# A nanobody at the loops and strands of a bacterial VOC family protein

A histidine wedged between an arginine and a glutamate marks one loop of our target, a bacterial VOC family protein. Its ring can both pack against neighbours and form hydrogen bonds. Nearby lie a stretch rich in proline and glycine and several strands.

Target sequence: MATNTPVCHFAIHADDCERALAFYRAVFGWRFVAWGPPGFWRIDTGQPGLEGALHGRHEPLSGAGMRGFECSISVADVESTCRSIERHGGQITQPPFLIEGVGRVARFTDPEGNAACAMQYLEDVVPGTFEAEP

Starting nanobody: QVQLQESGGGSVQAGGSLKLSCAASGRTSDISVMGWFRQAPGQDREFVATIFWGGLTYYADSVKGRFTISRDNAKNTGYLQMNSLKPEDTAVYYCAAILPYEYMFGGIRFYWGQGTQVTVSS

In silico complex, binder last:
Amino acid sequence: MATNTPVCHFAIHADDCERALAFYRAVFGWRFVAWGPPGFWRIDTGQPGLEGALHGRHEPLSGAGMRGFECSISVADVESTCRSIERHGGQITQPPFLIEGVGRVARFTDPEGNAACAMQYLEDVVPGTFEAEP
Amino acid sequence: QVQLQESGGGSVQAGGSLKLSCAASGRTSDISVMGWFRQAPGQDREFVATIFWGGLTYYADSVKGRFTISRDNAKNTGYLQMNSLKPEDTAVYYCAAILPYEYMFGGIRFYWGQGTQVTVSS
């Protein structure tokens, strides 16, 4: 039996977060939960195992700002995945970083210049859970 | 991994102005958000303002129109221009930074400066 490496997360980068929220609520019925400081939301699309985020842009669109959704791929071992990325012509743009209580994430570009992330969740962490706040 | 050092605090009369600075060092290429929080004696730390790397800003209602946050990404420095200061603005002001921002599974990590005192006398 093969182990899946699903897309587990996507992030929407916005210049005007309220405008983006309004769009996705109206067109797709997505639910947004405010999270952390102002400017961050979690996205519940209704799909188990998948969770989104919406937040302000890291860089302007006129420069290197993210176009499209920044996706994360769930992997069993992020360190091994990073080595494989480099062997196959990708570049690690942010080495694995621990997100306490969640997992370890690395950022990379593929050989075509597309940005994405590899995420190694902690053993008991299930993405896409939207229950009452703890 | 990231160290933050505030400066620019001090004492001013009501109606005056101050400009706070926050210099970041260490692993600064990953700073997604810089911000300011404040804490008056006997109260909880409260949000003041944030600015994303791309320029998007948020302000607490109590400071809108009076405070302006900015950042110089080349210098890894954030600023808070505080105008029309009131005695209720008296607090220790803390610079804050957030490194990863697209993985919000309950794990936003704040990095904090040491704080700088702002005192506004009537």
């Amino acid at each position: 039996m093969a182990t899946n490496t699903p897309v587990c997360h996507f992030a929407i980068h916005a210049d005007d977060c309220e405008r983006a929220l309004a769009f996705y609520r109206a067109v797709f019925g997505w639910r947004f939960v405010a999270w952390g400081p102002p400017g961050f939301w979690r996205i519940d699309t209704g799909q188990p195992g998948l969770e989104g985020a919406l937040h302000g842009r890291h860089e302007p669109l006129s420069g290197a700002g993210m176009r499209g959704f920044e996706c994360s791929i769930s992997v069993a071992d992020v360190e091994s995945t990073c080595r494989s990325i480099e062997r196959h012509g990708g570049q690690i743009t942010q080495p694995p970083f621990l997100i306490e209580g969640v997992g370890r994430v690395a950022r990379f570009t593929d050989p075509e210049g597309n940005a994405a992330c590899a995420m190694q969740y902690l053993e008991d962490v299930v993405p896409g859970t939207f229950e009452a706040e703890p | 991994q990231v160290q933050l050092q505030e400066s620019g605090g001090g004492s001013v009369q009501a109606g005056g102005s101050l400009k706070l600075s926050c210099a970041a060092s260490g692993r600064t290429s990953d700073i997604s958000v810089m911000g300011w929080f404040r804490q008056a004696p006997g109260q909880d730390r409260e949000f003041v303002a944030t600015i994303f790397w791309g320029g998007l800003t948020y302000y607490a209602d109590s400071v809108k129109g009076r405070f302006t946050i900015s950042r110089d990404n080349a210098k890894n420095t954030g600023y808070l221009q505080m105008n029309s200061l009131k005695p209720e603005d008296t607090a220790v002001y803390y610079c804050a930074a957030i490194l990863p921002y697209e993985y919000m599974f309950g794990g936003i990590r704040f990095y904090w400066g040491q704080g700088t005192q702002v005192t506004v006398s009537s």

All structures and binding outcomes here come from computation, not measurement. Residues are numbered sequentially along each chain, not by an antibody scheme. Each variant is built on, and compared with, the best design so far, called the baseline.

## The CDRs and the target's histidine loop

With Arg27Asn + Phe52Leu on the binder, predicted binding goes down. These positions lie in CDR1 and CDR2, respectively. Neither the start nor the variant settles into a reliable pose, so contacts cannot explain the drop. The start remains the baseline.

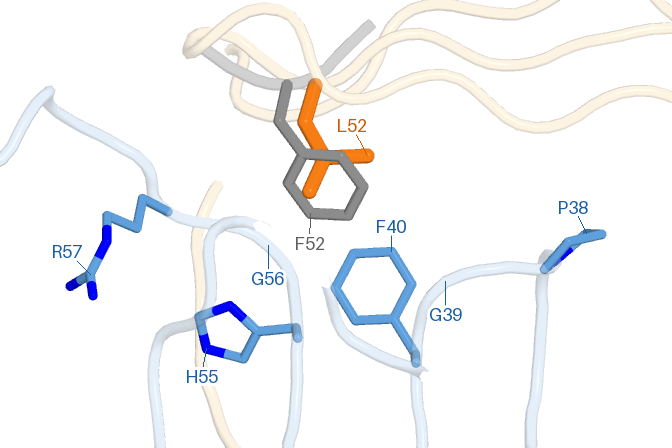
Phe52Leu near target Gly39, Phe40 and Gly56, with the old side chain gray, the new one orange and target residues blue. These views use one predicted model apiece and draw its polar contacts as dashes; the text counts only contacts that most of the models share.

Trp53Arg improves predicted binding. A credible pose now emerges, with this CDR2 arginine lying against target His58 and Glu59 and forming a salt bridge to the latter. Tryptophan has no charge to offer, so that pairing plausibly helps locate the nanobody. Arg53 joins the baseline.

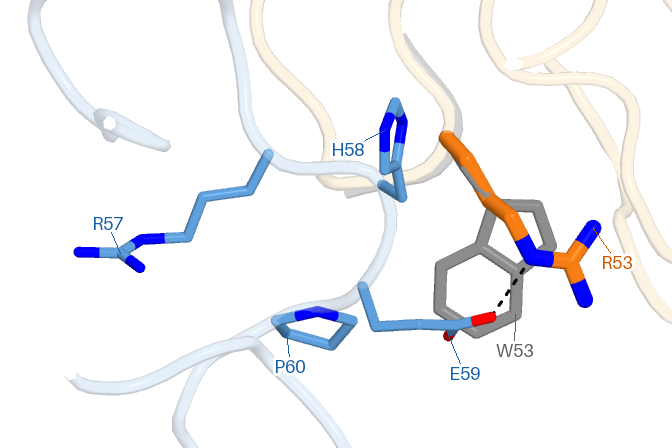
Trp53Arg beside target Arg57, His58, Glu59 and Pro60.

Between the baseline and Gly54Ser + Gly107Tyr, neither is clearly the better predicted binder. Gly54 makes backbone hydrogen bonds with target Arg57 and His58, whereas serine touches Arg57 and bonds to its backbone. In CDR3, Tyr107 reaches target Ile99, but binder Tyr101 loses its hydrogen bond to target Glu70. Gains and losses may cancel, and both glycines stay.

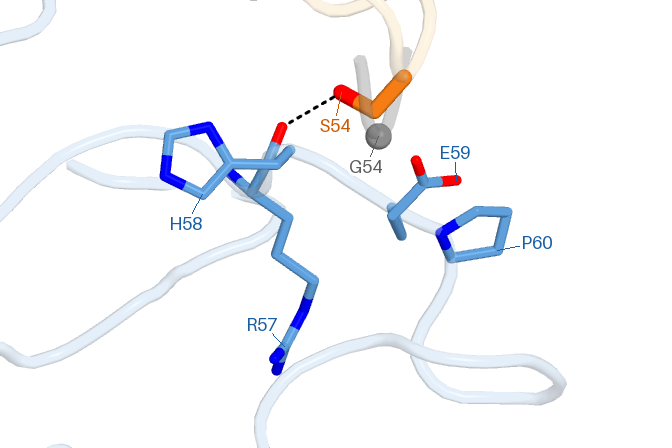
Gly54Ser alongside target Arg57, His58 and Glu59.

Pro100Arg is expected to improve binding. This CDR3 proline only grazes target His58, while arginine rests against it, and binder Ser29 gains a backbone hydrogen bond to the same histidine. Longer reach or a freer backbone may be responsible. Arg100 is carried forward.

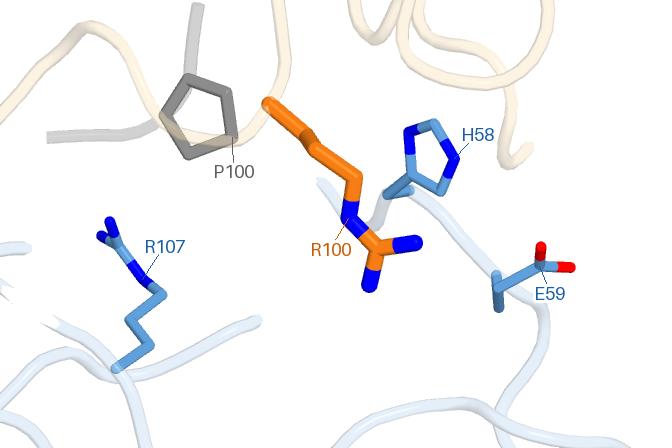
Pro100Arg with target His58, Glu59 and Arg107.

## Around target Phe40, Gly56 and His58

For Phe52Leu + Leu56His, predicted binding deteriorates sharply. Phe52 covers target Gly39, Phe40 and Gly56, but leucine retains only Gly56, and binder Ile98 and Ile108 also leave Phe40. His56, in CDR2, adds a hydrogen bond to the backbone of target Asp15. The lost hydrophobic packing probably outweighs it, and the baseline stands.

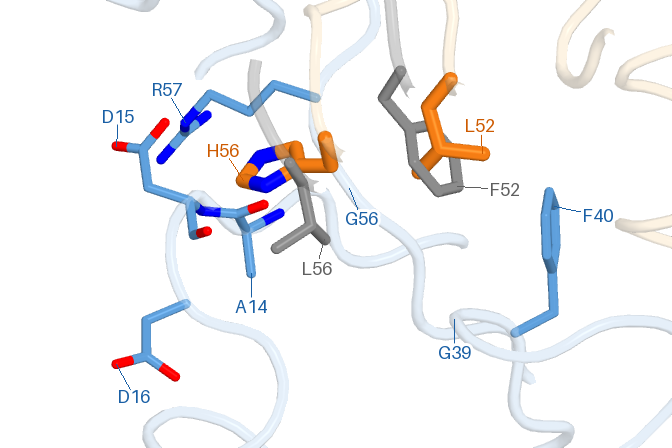
Phe52Leu + Leu56His near target Asp15, Gly39, Phe40 and Gly56.

Under Ser32Tyr + Ile108Leu, the modelled interaction is disfavoured. In CDR1, Ser32 touches only target His58; tyrosine also reaches Phe40 and hydrogen-bonds to His55 and the Gly56 backbone. However, Leu108 in CDR3 lacks isoleucine's contact with Phe40, and binder Ser29 and Gly54 lose their backbone bonds to His58. Either edit could be responsible, and neither is kept.

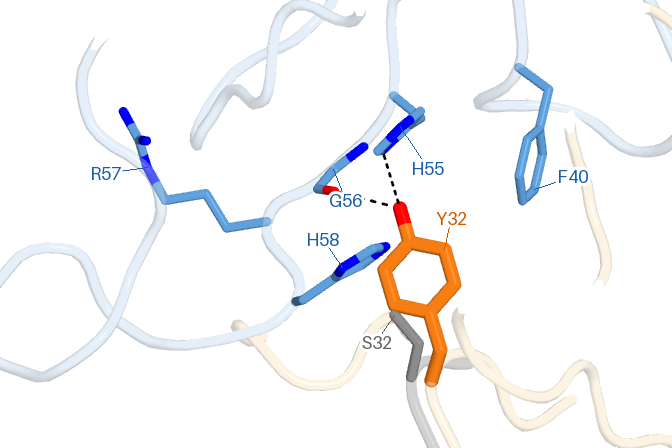
Ser32Tyr among target Phe40, His55, Gly56 and His58.

With Phe52Asn + Tyr101Phe, predicted binding falls steeply. In the baseline, Phe52 sits on the target's Phe40 patch and CDR3 Tyr101 lies against target Gln94 and Arg107. The variant has no dependable pose. A small polar amide seems a poor substitute for the ring at 52, though the missing tyrosine hydroxyl may matter too. Both edits are dropped.

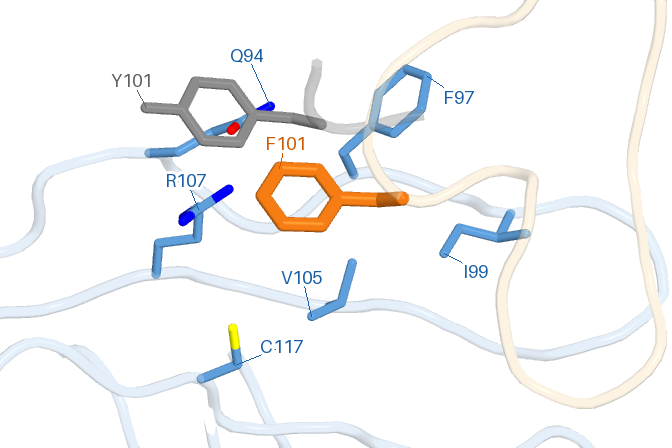
Tyr101Phe near target Gln94, Phe97 and Arg107.

Ser32Gly has essentially no effect on predicted binding. Contact with target His58 fades, while binder Arg27 and Leu99 pick up target Phe97. The serine side chain appears dispensable here, but its removal brings no advantage, so it stays.

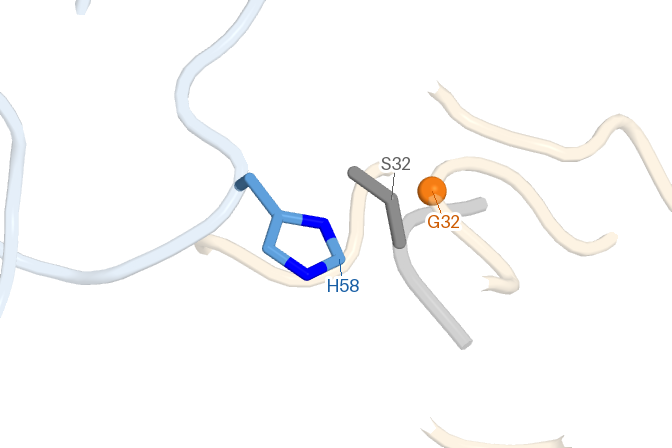
Ser32Gly next to target His58.

Of the baseline and Ser32Asp + Arg53Leu, the baseline is by far the better predicted binder. Asp32 adds a hydrogen bond to target His58. Leu53 still touches that histidine but cannot form arginine's salt bridge with Glu59. Binder Arg100 takes over the pairing, apparently without making up the loss, although the new aspartate could also be costly. Neither edit is retained.

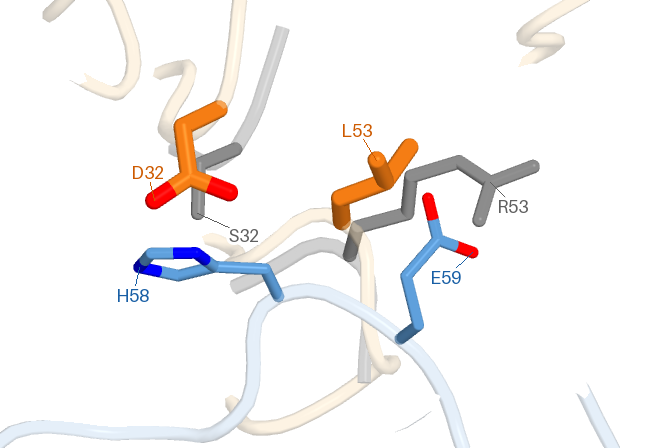
Ser32Asp + Arg53Leu beside target His58 and Glu59.

Phe52Asp + Arg53Lys is expected to weaken binding greatly. No trustworthy pose remains. Lysine preserves the positive charge that faces target Glu59, while aspartate puts a carboxylate where a ring met Phe40. That makes Asp52 the likelier cause, but leaves lysine's suitability unknown. The baseline holds.

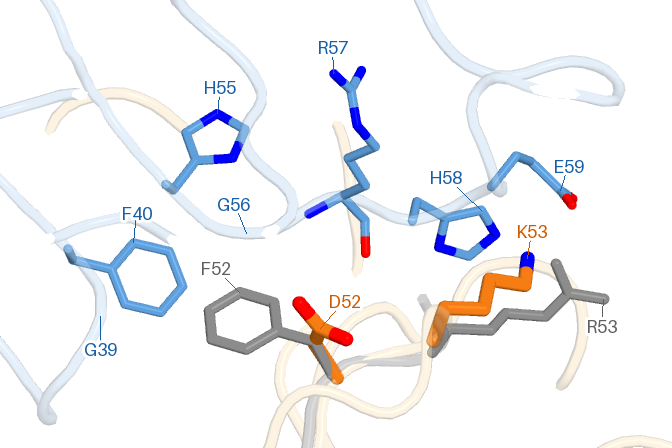
Phe52Asp + Arg53Lys, laid onto the baseline's pose, near target Phe40, Gly56, His58 and Glu59.

For Phe52Leu alone, predicted binding deteriorates sharply. Leucine again keeps target Gly56 but loses Gly39 and Phe40, and binder Ile98 and Ile108 again part from Phe40. This edit is therefore enough to account for the large drop seen alongside Leu56His. Hydrophobicity by itself seems insufficient, with a broad, flat ring needed to support the surrounding packing. Phe52 stays.

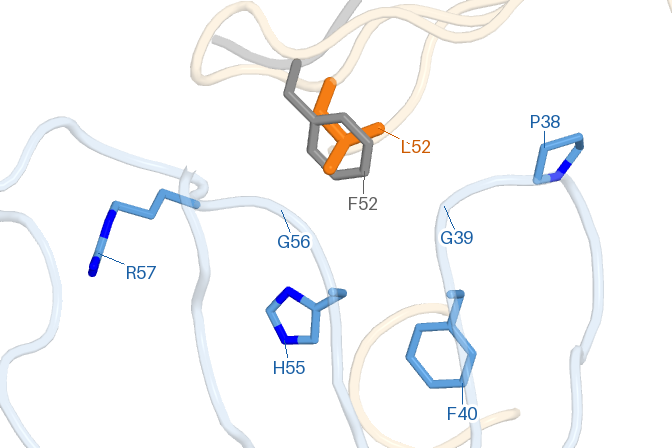
Phe52Leu against target Gly39, Phe40, His55 and Gly56.

## CDR3 and the target's strands

Under Met104Glu + Gly107Arg, the modelled interaction is favoured. CDR3 Glu104 keeps methionine's contact with target His9 and adds a hydrogen bond to His55, although it approaches the like-charged Glu70. Where glycine made only glancing contacts, binder Arg107 lies along target Ile99, Glu100 and Val102 and bonds to the Glu100 backbone. Either could drive the gain, and both enter the baseline.

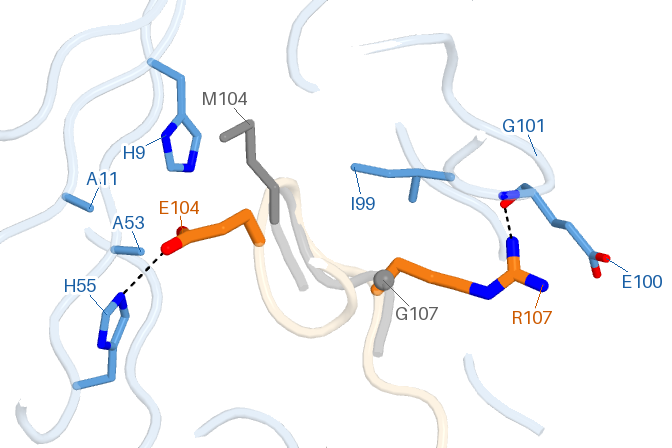
Met104Glu + Gly107Arg near target His9, His55, Ile99 and Glu100.

With Phe52Trp + Tyr101Met, predicted binding goes up. Tryptophan keeps target Phe40, His55 and Gly56 and exchanges Gly39 for Arg57, consistent with a preference for a broad aromatic face. Met101 gives up tyrosine's contact with target Gln94 and its hydrogen bond to target Arg107, instead nestling among Phe97, Arg107 and Cys117. A flexible nonpolar chain may suit that surface. Both edits are kept, with their separate contributions unresolved.

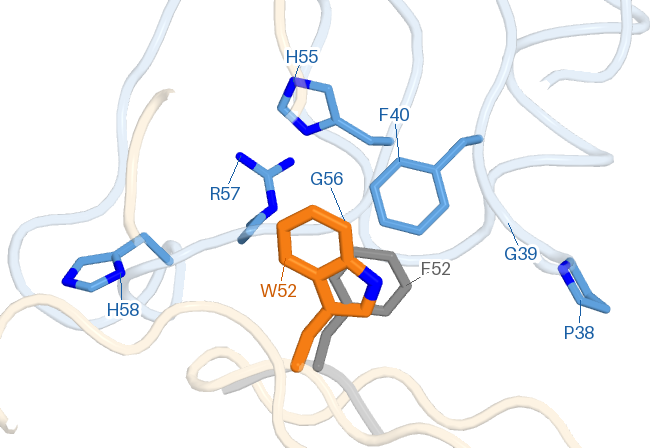
Phe52Trp beside target Phe40, His55, Gly56 and Arg57.

Tyr103Leu weakens predicted binding. This CDR3 tyrosine spans target Phe40 and His55, whereas leucine touches Pro37 and Phe40. Binder Ser29 and Gly54 also lose their backbone bonds to His58, while Trp52 gains contacts around Pro38. The ring may help hold the nanobody in register, and Tyr103 remains.

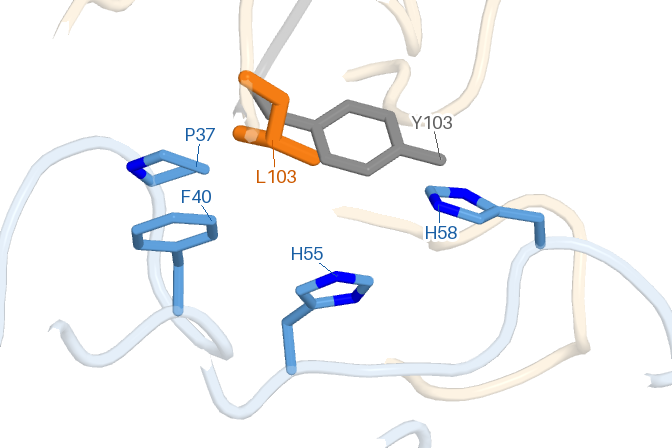
Tyr103Leu among target Pro37, Phe40, His55 and His58.

## The rim near target Cys17 and Pro38

Of the baseline and Tyr58Asp + Arg100Ser, the baseline is predicted to bind much better. CDR2 Tyr58 rests on target Pro38 and Gly39, and binder Arg100 on His58. With both shortened, no convincing pose is found. Losing packing on two target loops at once is a plausible reason, though the effects cannot be separated. Both edits are discarded.

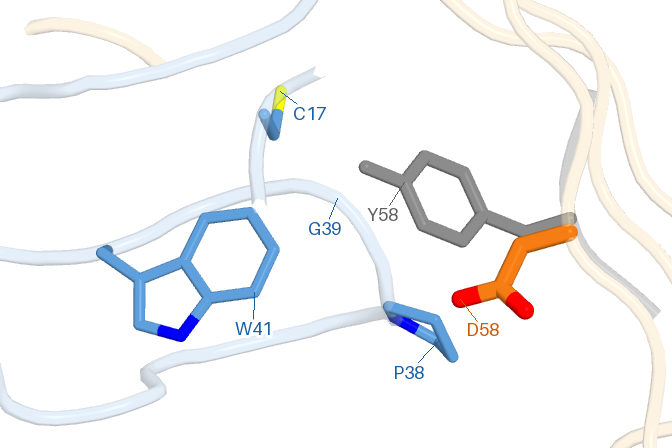
Tyr58Asp near target Cys17, Pro38, Gly39 and Trp41.

Leu56Phe + Ile108Ser is expected to weaken binding markedly. Leu56 only brushes the target, while phenylalanine presses against Asp15, Asp16, Cys17, Gly39 and Gly56. Ser108 loses isoleucine's packing on target Trp35 and Phe40, and backbone bonds to His58 disappear too. New rim contacts seem unable to replace that hydrophobic packing, or the bulky ring may itself shift the pose. The baseline is unchanged.

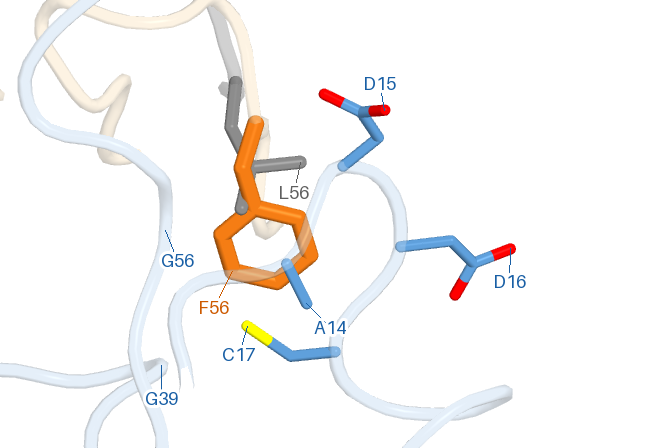
Leu56Phe beside target Asp15, Asp16, Cys17 and Gly39.

## The interface as a whole

The best design carries Phe52Trp + Trp53Arg + Pro100Arg + Tyr101Met + Met104Glu + Gly107Arg. It is predicted to bind far better than the start, with a confidently modelled interface.

Final nanobody: QVQLQESGGGSVQAGGSLKLSCAASGRTSDISVMGWFRQAPGQDREFVATIWRGGLTYYADSVKGRFTISRDNAKNTGYLQMNSLKPEDTAVYYCAAILRMEYEFGRIRFYWGQGTQVTVSS

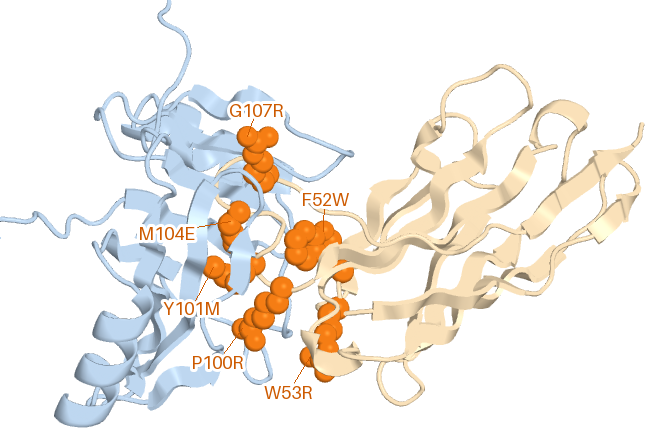
The final complex, with the target pale blue, the binder pale orange and side chains that differ from the start shown as orange spheres.

The predictions favor aromatic and hydrophobic cover around target Phe40: a large ring at binder position 52, tyrosine at 103, and isoleucines at 98 and 108. At target His58 and Glu59, they favor arginines at binder positions 53 and 100, with the first supplying a salt bridge and Gly54 pairing backbone to backbone. These arginines and the rings at 52 and 103 have support from single edits.

Binder Met101 by target Phe97, Glu104 by His55 and Arg107 by Ile99 are favored only as members of paired edits. Binder Tyr58 covers target Pro38 and Gly39. Phe105, never varied, sits among target His9, Ile99, Met119 and Tyr121, which suggests keeping a large hydrophobic side chain there.

The predictions argue against aliphatic or small polar residues at 52 and leucine at 103 and, less directly, against removing the charge at 53 or shortening 58, 100 or 108. Above all, they discourage trading packing on target Phe40 for extra contacts at the rim.